Designing a nanobody against a hydrogenase maturation protease

The surface covered by the binder had a helical part and a loop part. The helices offered small alanines, a leucine and several glutamates, while the loops displayed mainly leucines and prolines. The target was a hydrogenase maturation protease from an Acidobacteriota bacterium, possibly a single domain of it, and the binder was a 118-residue nanobody. All structures and outcomes described here were predicted by computer, and none was measured.

Target sequence: MRGAALSDILRVRPLLLLGMGNPLRGDDAIGHALAEALEPESGDGFRARAVGVSIENALRWVREESGGTVLVADAVFDEALPEGEWALYPAERLDSVCHTAHSVPLSLLFSFWKNEVPGLGVHFLGIGIRSSEELAPLSPRLQKTLESLTALCRAALGPR

Starting nanobody: QVQLVESGGGLVRPGGSLRLSCAASGSISSFNVMGWYRQAPGKQRELVARILRNGATAYADSVKGRFTISRDNAKNAVYLQMNSLKPEDTAVYYCNAQQYGAKVKNYWGQGTQVTVSS

The predicted pose of the binder on its target:
Amino acid sequence: MRGAALSDILRVRPLLLLGMGNPLRGDDAIGHALAEALEPESGDGFRARAVGVSIENALRWVREESGGTVLVADAVFDEALPEGEWALYPAERLDSVCHTAHSVPLSLLFSFWKNEVPGLGVHFLGIGIRSSEELAPLSPRLQKTLESLTALCRAALGPR
Amino acid sequence: QVQLVESGGGLVRPGGSLRLSCAASGSISSFNVMGWYRQAPGKQRELVARILRNGATAYADSVKGRFTISRDNAKNAVYLQMNSLKPEDTAVYYCNAQQYGAKVKNYWGQGTQVTVSS
């Protein structure tokens, strides 16, 4: 069910995938890491960009490369979402579940993007984490999530 | 298959410096994360320093201000400059690299011994 909905978003063209999260803080890096893994798949109306924590880079890429649809991948702390699982989140839930690494609430950020790019569709892929220790690498659990999400995304993007 | 080879270890007195090198058999620009770990006798292997593709770095608290990780993509090498060495830094130092994808690939060197002793 959730995989079919994610696959539908991944078939939208043009599509910009933004991977967010602090790449120096353990599992909080998961969105950033997913975008890095998908960078080689860029082309034919799809682009992956690893944003880290840079709001300035995110806005630049939304303006320049989105073409009207953005999928944001980021870590969430959500007791209802098991560690290493993922779900699509509606915009109204984001501020209650998002990791505190962001300097601006995501709801405000997305509103700003929609003002900058009228008609922009924004989708959010939340990836469940339980810790974000400084220095730590991705946990073994989240490395498996990265592998499965990368494979799912590649399958949905399809051959060209 | 990527191979990582460390060098630059040795015996040094407290307060001294060493520079470790990690040479890769392939392009290091393809790695998402590289870093140095160390393992002292009777202890678990611990992360010392990391460097990301974007150049960002992180360090264990015990080495902050004394150690600097860097990389040179043209030479396919990662370095660890170790200053103000202490006996507590005595360990085997291992280079590590990760590549993200449908499989997360994890590469280790064989290690180089650093001994800090009078």

Residues are numbered sequentially along each chain, without an antibody numbering scheme. In the starting model, the binder's CDR2 and framework residue L47 lay against the target loops around L24 and L135. CDR3 rested mainly on the helices, while binder N32 in CDR1 hydrogen-bonded to target E36 and binder R53 paired with target E39. Each variant was made from the best design so far, called the parent, and compared with it.

1. V104T changed a CDR3 valine that packed on target Q143 and E147 and hydrogen-bonded to E147 through its backbone. With this mutation in place, the binder was predicted to underperform the parent, and it was dropped. No reliable bound pose emerged. Threonine has nearly the shape of valine but swaps a methyl for a hydroxyl, which suggested that nonpolar character mattered here.

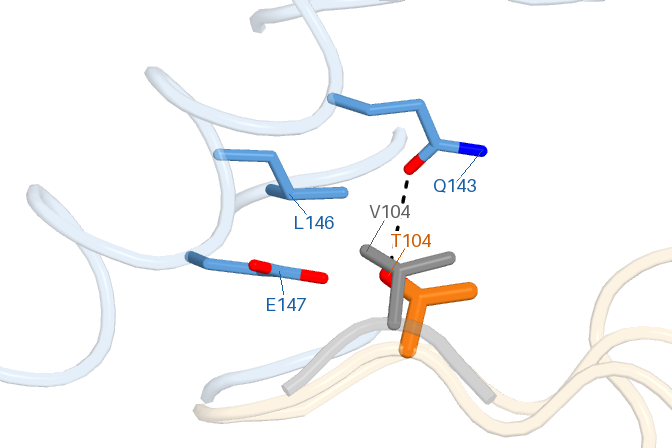
Binder mutation V104T beside target Q143, L146 and E147, with the old side chain in gray, the new one in orange and target residues in blue. These views use one predicted model apiece and draw its polar contacts as dashes; the discussion ignores those that don't recur across predictions.

2. R53G removed the CDR2 side chain that formed a salt bridge with target E39. Against the target, this variant was predicted to perform worse than the parent, so R53 stayed. The model could not place the variant with confidence. Glycine offers an acidic patch no counter-charge and also loosens the backbone, and either effect could have contributed.

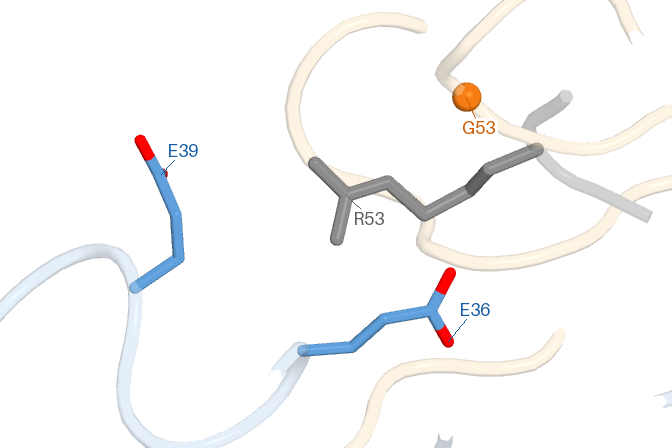
Binder mutation R53G with target E36 and E39.

3. R50F/Y100F/G101F introduced three phenylalanines. In CDR2, R50 had packed on target L135 and hydrogen-bonded to the backbone of L135 and A136. In CDR3, Y100 had packed on target A33, L138 and L146, while G101 only grazed A37, L146, E147, T150 and R154. The variant was expected to bind more loosely and was set aside. Its pose was uncertain. Lost hydrogen bonds at 50 or crowding at 101 were plausible causes, but the three mutations could not be judged separately.

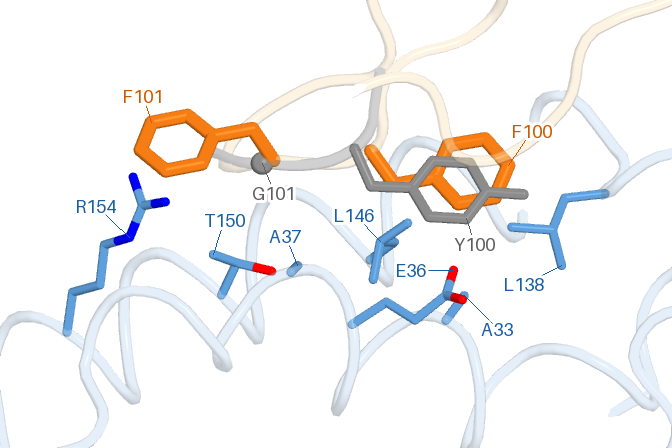
Binder mutations Y100F and G101F, laid onto the parent's pose, with target A33, E36, A37, L138, L146, T150 and R154.

4. A58T enlarged a CDR2 alanine that lightly touched target L24 and L135. It left the nanobody a weaker binder in the prediction, and alanine was retained. No dependable pose was found. A branched, partly polar side chain may have fitted poorly beside the two leucines.

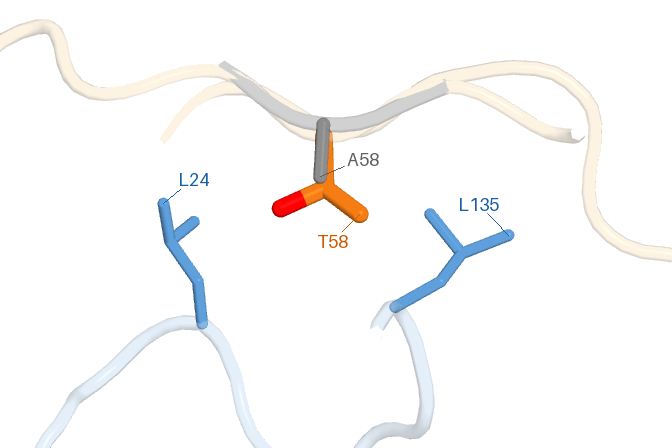
Binder mutation A58T, laid onto the parent's pose, with target L24 and L135.

5. L52G/R53Q/Y100I altered three contacts: CDR2 residue L52 against target P23 and L24, the salt bridge from R53 to target E39, and Y100 against target A33, L138 and L146. In the computational screen, the combination was predicted to weaken binding and was not kept. The binding geometry remained unresolved. A packing side chain, a charge and an aromatic ring had all gone together, so no single loss could be blamed.

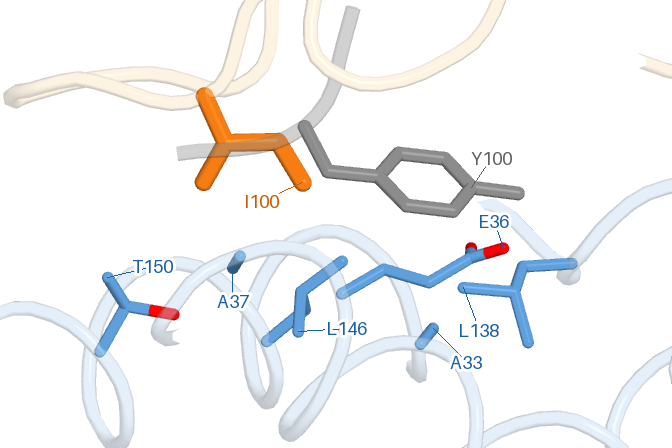
Binder mutation Y100I with target A33, E36, A37, L138, L146 and T150.

6. G101S added a small side chain to the CDR3 glycine that skimmed the target helices at A37, L146, E147, T150 and R154. Predicted affinity fell, and the parent was unchanged. The model gave no trustworthy placement. Since even serine was disfavored, the position may have lacked room or required a backbone conformation that glycine adopts most easily.

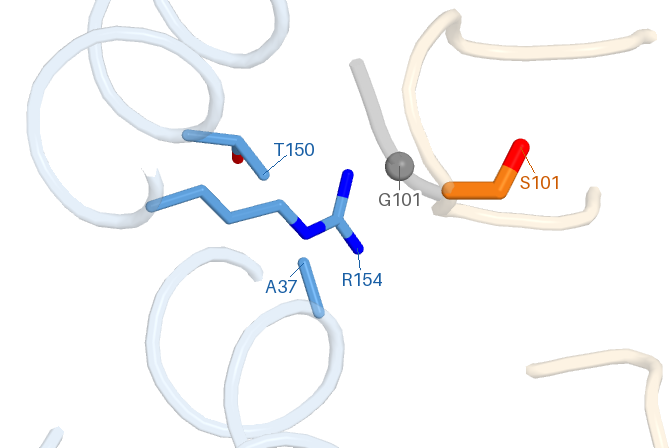
Binder mutation G101S with target A37, T150 and R154.

7. V104N returned to the valine lying on target Q143 and E147. With asparagine there, the binder was predicted to fall short of the parent, and valine stayed. Again no convincing pose resulted. Both polar replacements could in principle have kept the backbone hydrogen bond, so the likelier loss was nonpolar packing against the methylene groups of those target side chains.

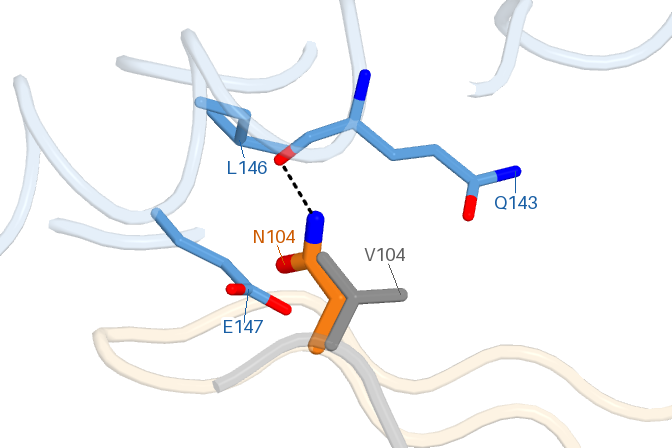
Binder mutation V104N with target Q143, L146 and E147.

8. Q98V replaced a CDR3 glutamine that made only glancing contact with target Q143. Against the target, this variant was predicted to perform far better than the parent, and it became the new parent. V98 had no persistent contact with the target, so contacts did not explain the gain. One possibility was that valine, which favors extended backbone conformations, steadied the base of CDR3.

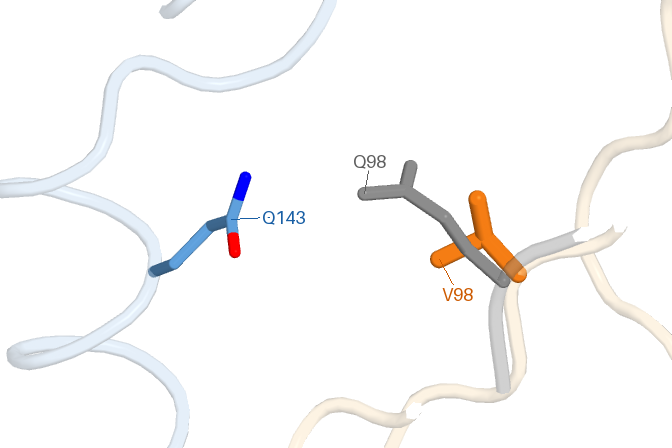
Binder mutation Q98V with target Q143.

9. Y100D, made on the Q98V parent, replaced the tyrosine that now packed on target A33, A37, L138 and L146. The variant was expected to bind much more loosely and was discarded. It could not be positioned reliably. Aspartate probably left this hydrophobic patch uncovered while bringing a negative charge near target E36.

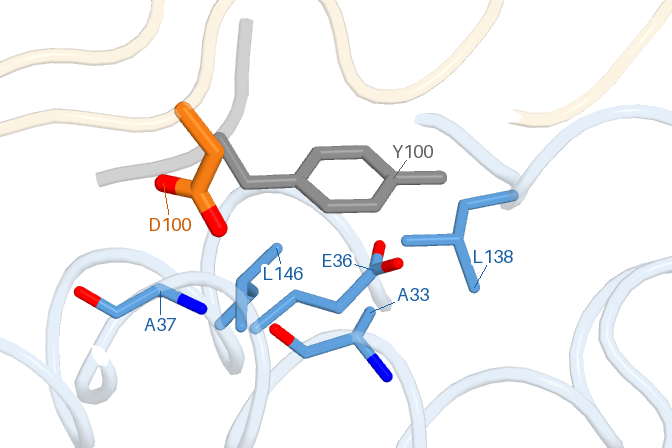
Binder mutation Y100D, laid onto the parent's pose, with target A33, E36, A37, L138 and L146.

10. R50F/T57A/G101F combined two earlier substitutions with another in CDR2. In this parent, R50 packed on target L135 and hydrogen-bonded to the A136 backbone, T57 brushed target L24, and G101 brushed target A37, L146, E147 and T150. The set left the nanobody a far weaker binder in the model and was not carried forward. No credible pose was obtained. R50F and G101F, shared with variant 3, were natural suspects, although neither was tested alone.

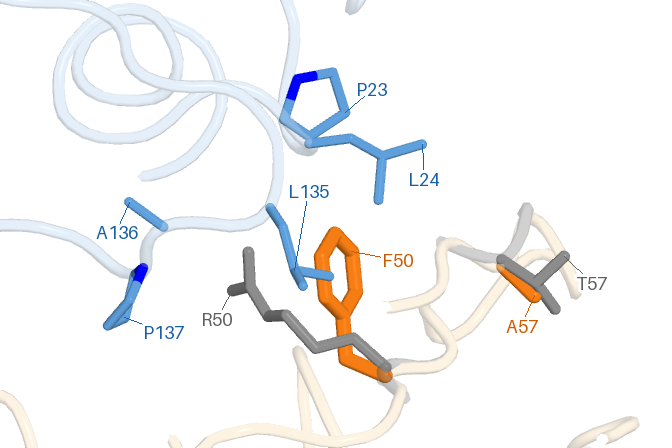
Binder mutations R50F and T57A, laid onto the parent's pose, with target P23, L24, L135, A136 and P137.

11. R50K kept the positive charge of the arginine that lay on target L135 and bonded to the A136 backbone. In the screen, it was predicted to weaken binding, so arginine remained. K50 packed on target L24 and L135 and hydrogen-bonded to the backbone of L135 instead of A136. Charge alone was apparently insufficient, and arginine's longer reach and flat, multi-donor guanidinium group probably suited this loop better.

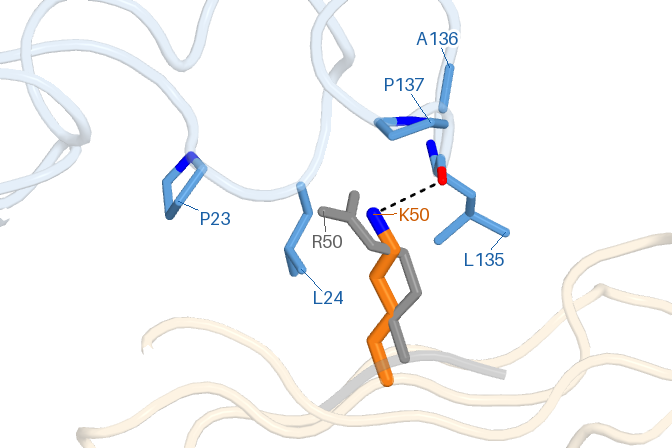
Binder mutation R50K with target P23, L24, L135, A136 and P137.

12. L52W put the largest aromatic side chain where leucine had packed on target P23 and L24. Predicted affinity dropped sharply, and the mutation was rejected. The model settled on no clear pose. The rigid indole may have been too bulky to fit against this loop.

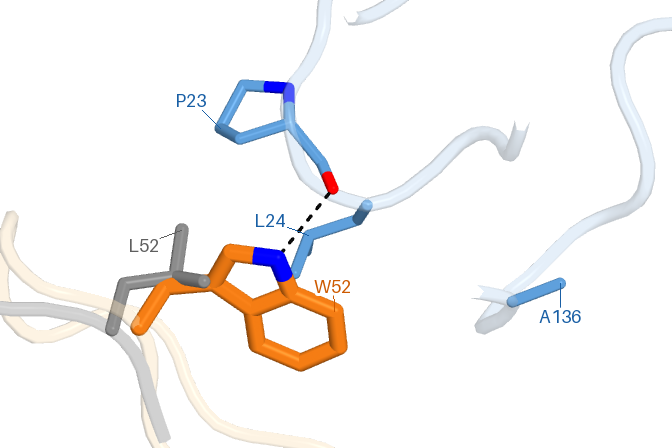
Binder mutation L52W with target P23, L24 and A136.

13. L52Y placed a somewhat smaller aromatic at the same contact with target P23 and L24. With tyrosine in place, the binder was predicted to underperform the parent by a wide margin, and it too was dropped. Its placement was likewise uncertain. Together, the two aromatic variants pointed to limited space at position 52.

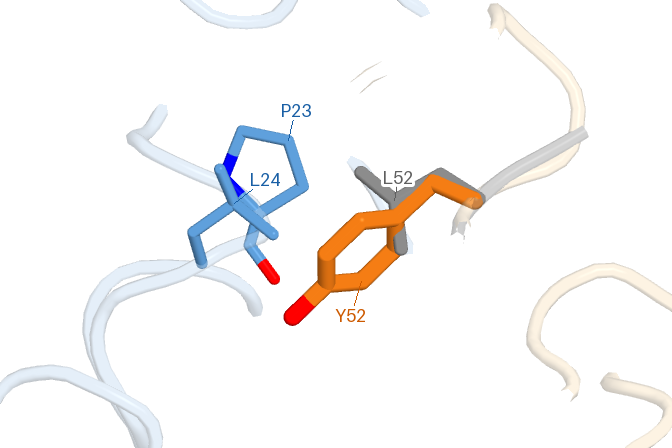
Binder mutation L52Y, laid onto the parent's pose, with target P23 and L24.

14. S30R/A56L/A102V changed one residue in each CDR. S30 had no lasting target contact, A56 by now only grazed target L24, and A102 lightly touched target E147, T150 and R154. This variant was predicted to perform better than the parent, and all three mutations were carried forward. R30 still made no regular contact, L56 brushed target P23 and L24, and V102 packed on target T150, A151 and R154. The fuller packing of V102 on the helix was a plausible source of the gain, but no variant isolated it.

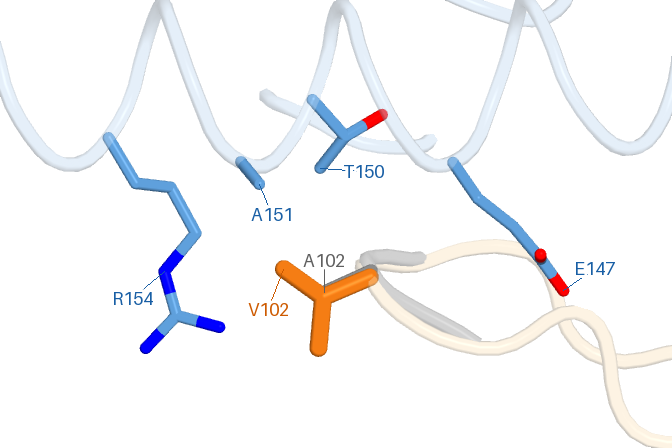
Binder mutation A102V with target E147, T150, A151 and R154.

15. L52T, made on the S30R/A56L/Q98V/A102V parent, shortened the leucine that packed on target P23 and L24. The variant was expected to bind far more tightly and was adopted. T52 kept both contacts, binder L56 now packed properly on the same two residues, and binder R50 gained a hydrogen bond to the target L135 backbone. The compact threonine probably let its neighbors settle closer, consistent with the poor results for large rings here. It was tested only with L56 present, so the benefit may have depended on that partner.

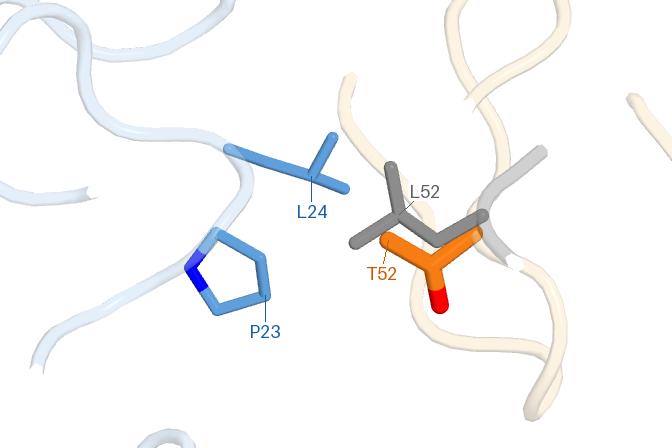
Binder mutation L52T with target P23 and L24.

The best design overall was S30R/L52T/A56L/Q98V/A102V. It was predicted to bind far better than the starting nanobody, and its interface was modelled with confidence.

Final nanobody: QVQLVESGGGLVRPGGSLRLSCAASGSISRFNVMGWYRQAPGKQRELVARITRNGLTAYADSVKGRFTISRDNAKNAVYLQMNSLKPEDTAVYYCNAVQYGVKVKNYWGQGTQVTVSS

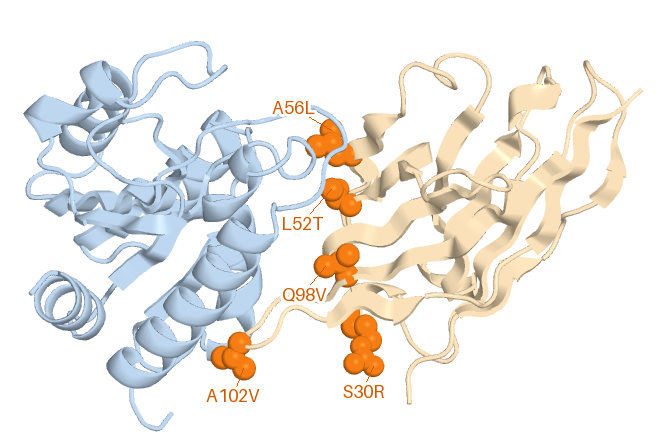
The whole final complex, with the target in pale blue, the binder in pale orange and the side chains that differ from the start as orange spheres.

On the target loops, the predictions favored closely fitted side chains. Target P23 and L24 were best covered by a compact T52 alongside L56, with a small A58 against target L24 and L135. Binder R50 was preferred to lysine, packing on target L24, L135 and P137 and hydrogen-bonding to the backbone of L135 and A136. Framework L47 added packing on target L135 and P137.

On the helices, the predictions favored aromatic Y100 over target A33, A37, L138 and L146, glycine at 101, and nonpolar V104 against target Q143 and E147. The best design also placed V102 on target T150, A151 and R154, while V98 helped without a steady contact. Target glutamates had complementary partners: binder R53 formed salt bridges with E36 and E39, N32 hydrogen-bonded to E36, and framework K64 paired with E134, although only R53 among these was varied.

The predictions argued against large aromatics at binder position 52, threonine at 58, an acid at 100, a side chain at 101, polar residues at 104, and loss of the arginine at either 50 or 53.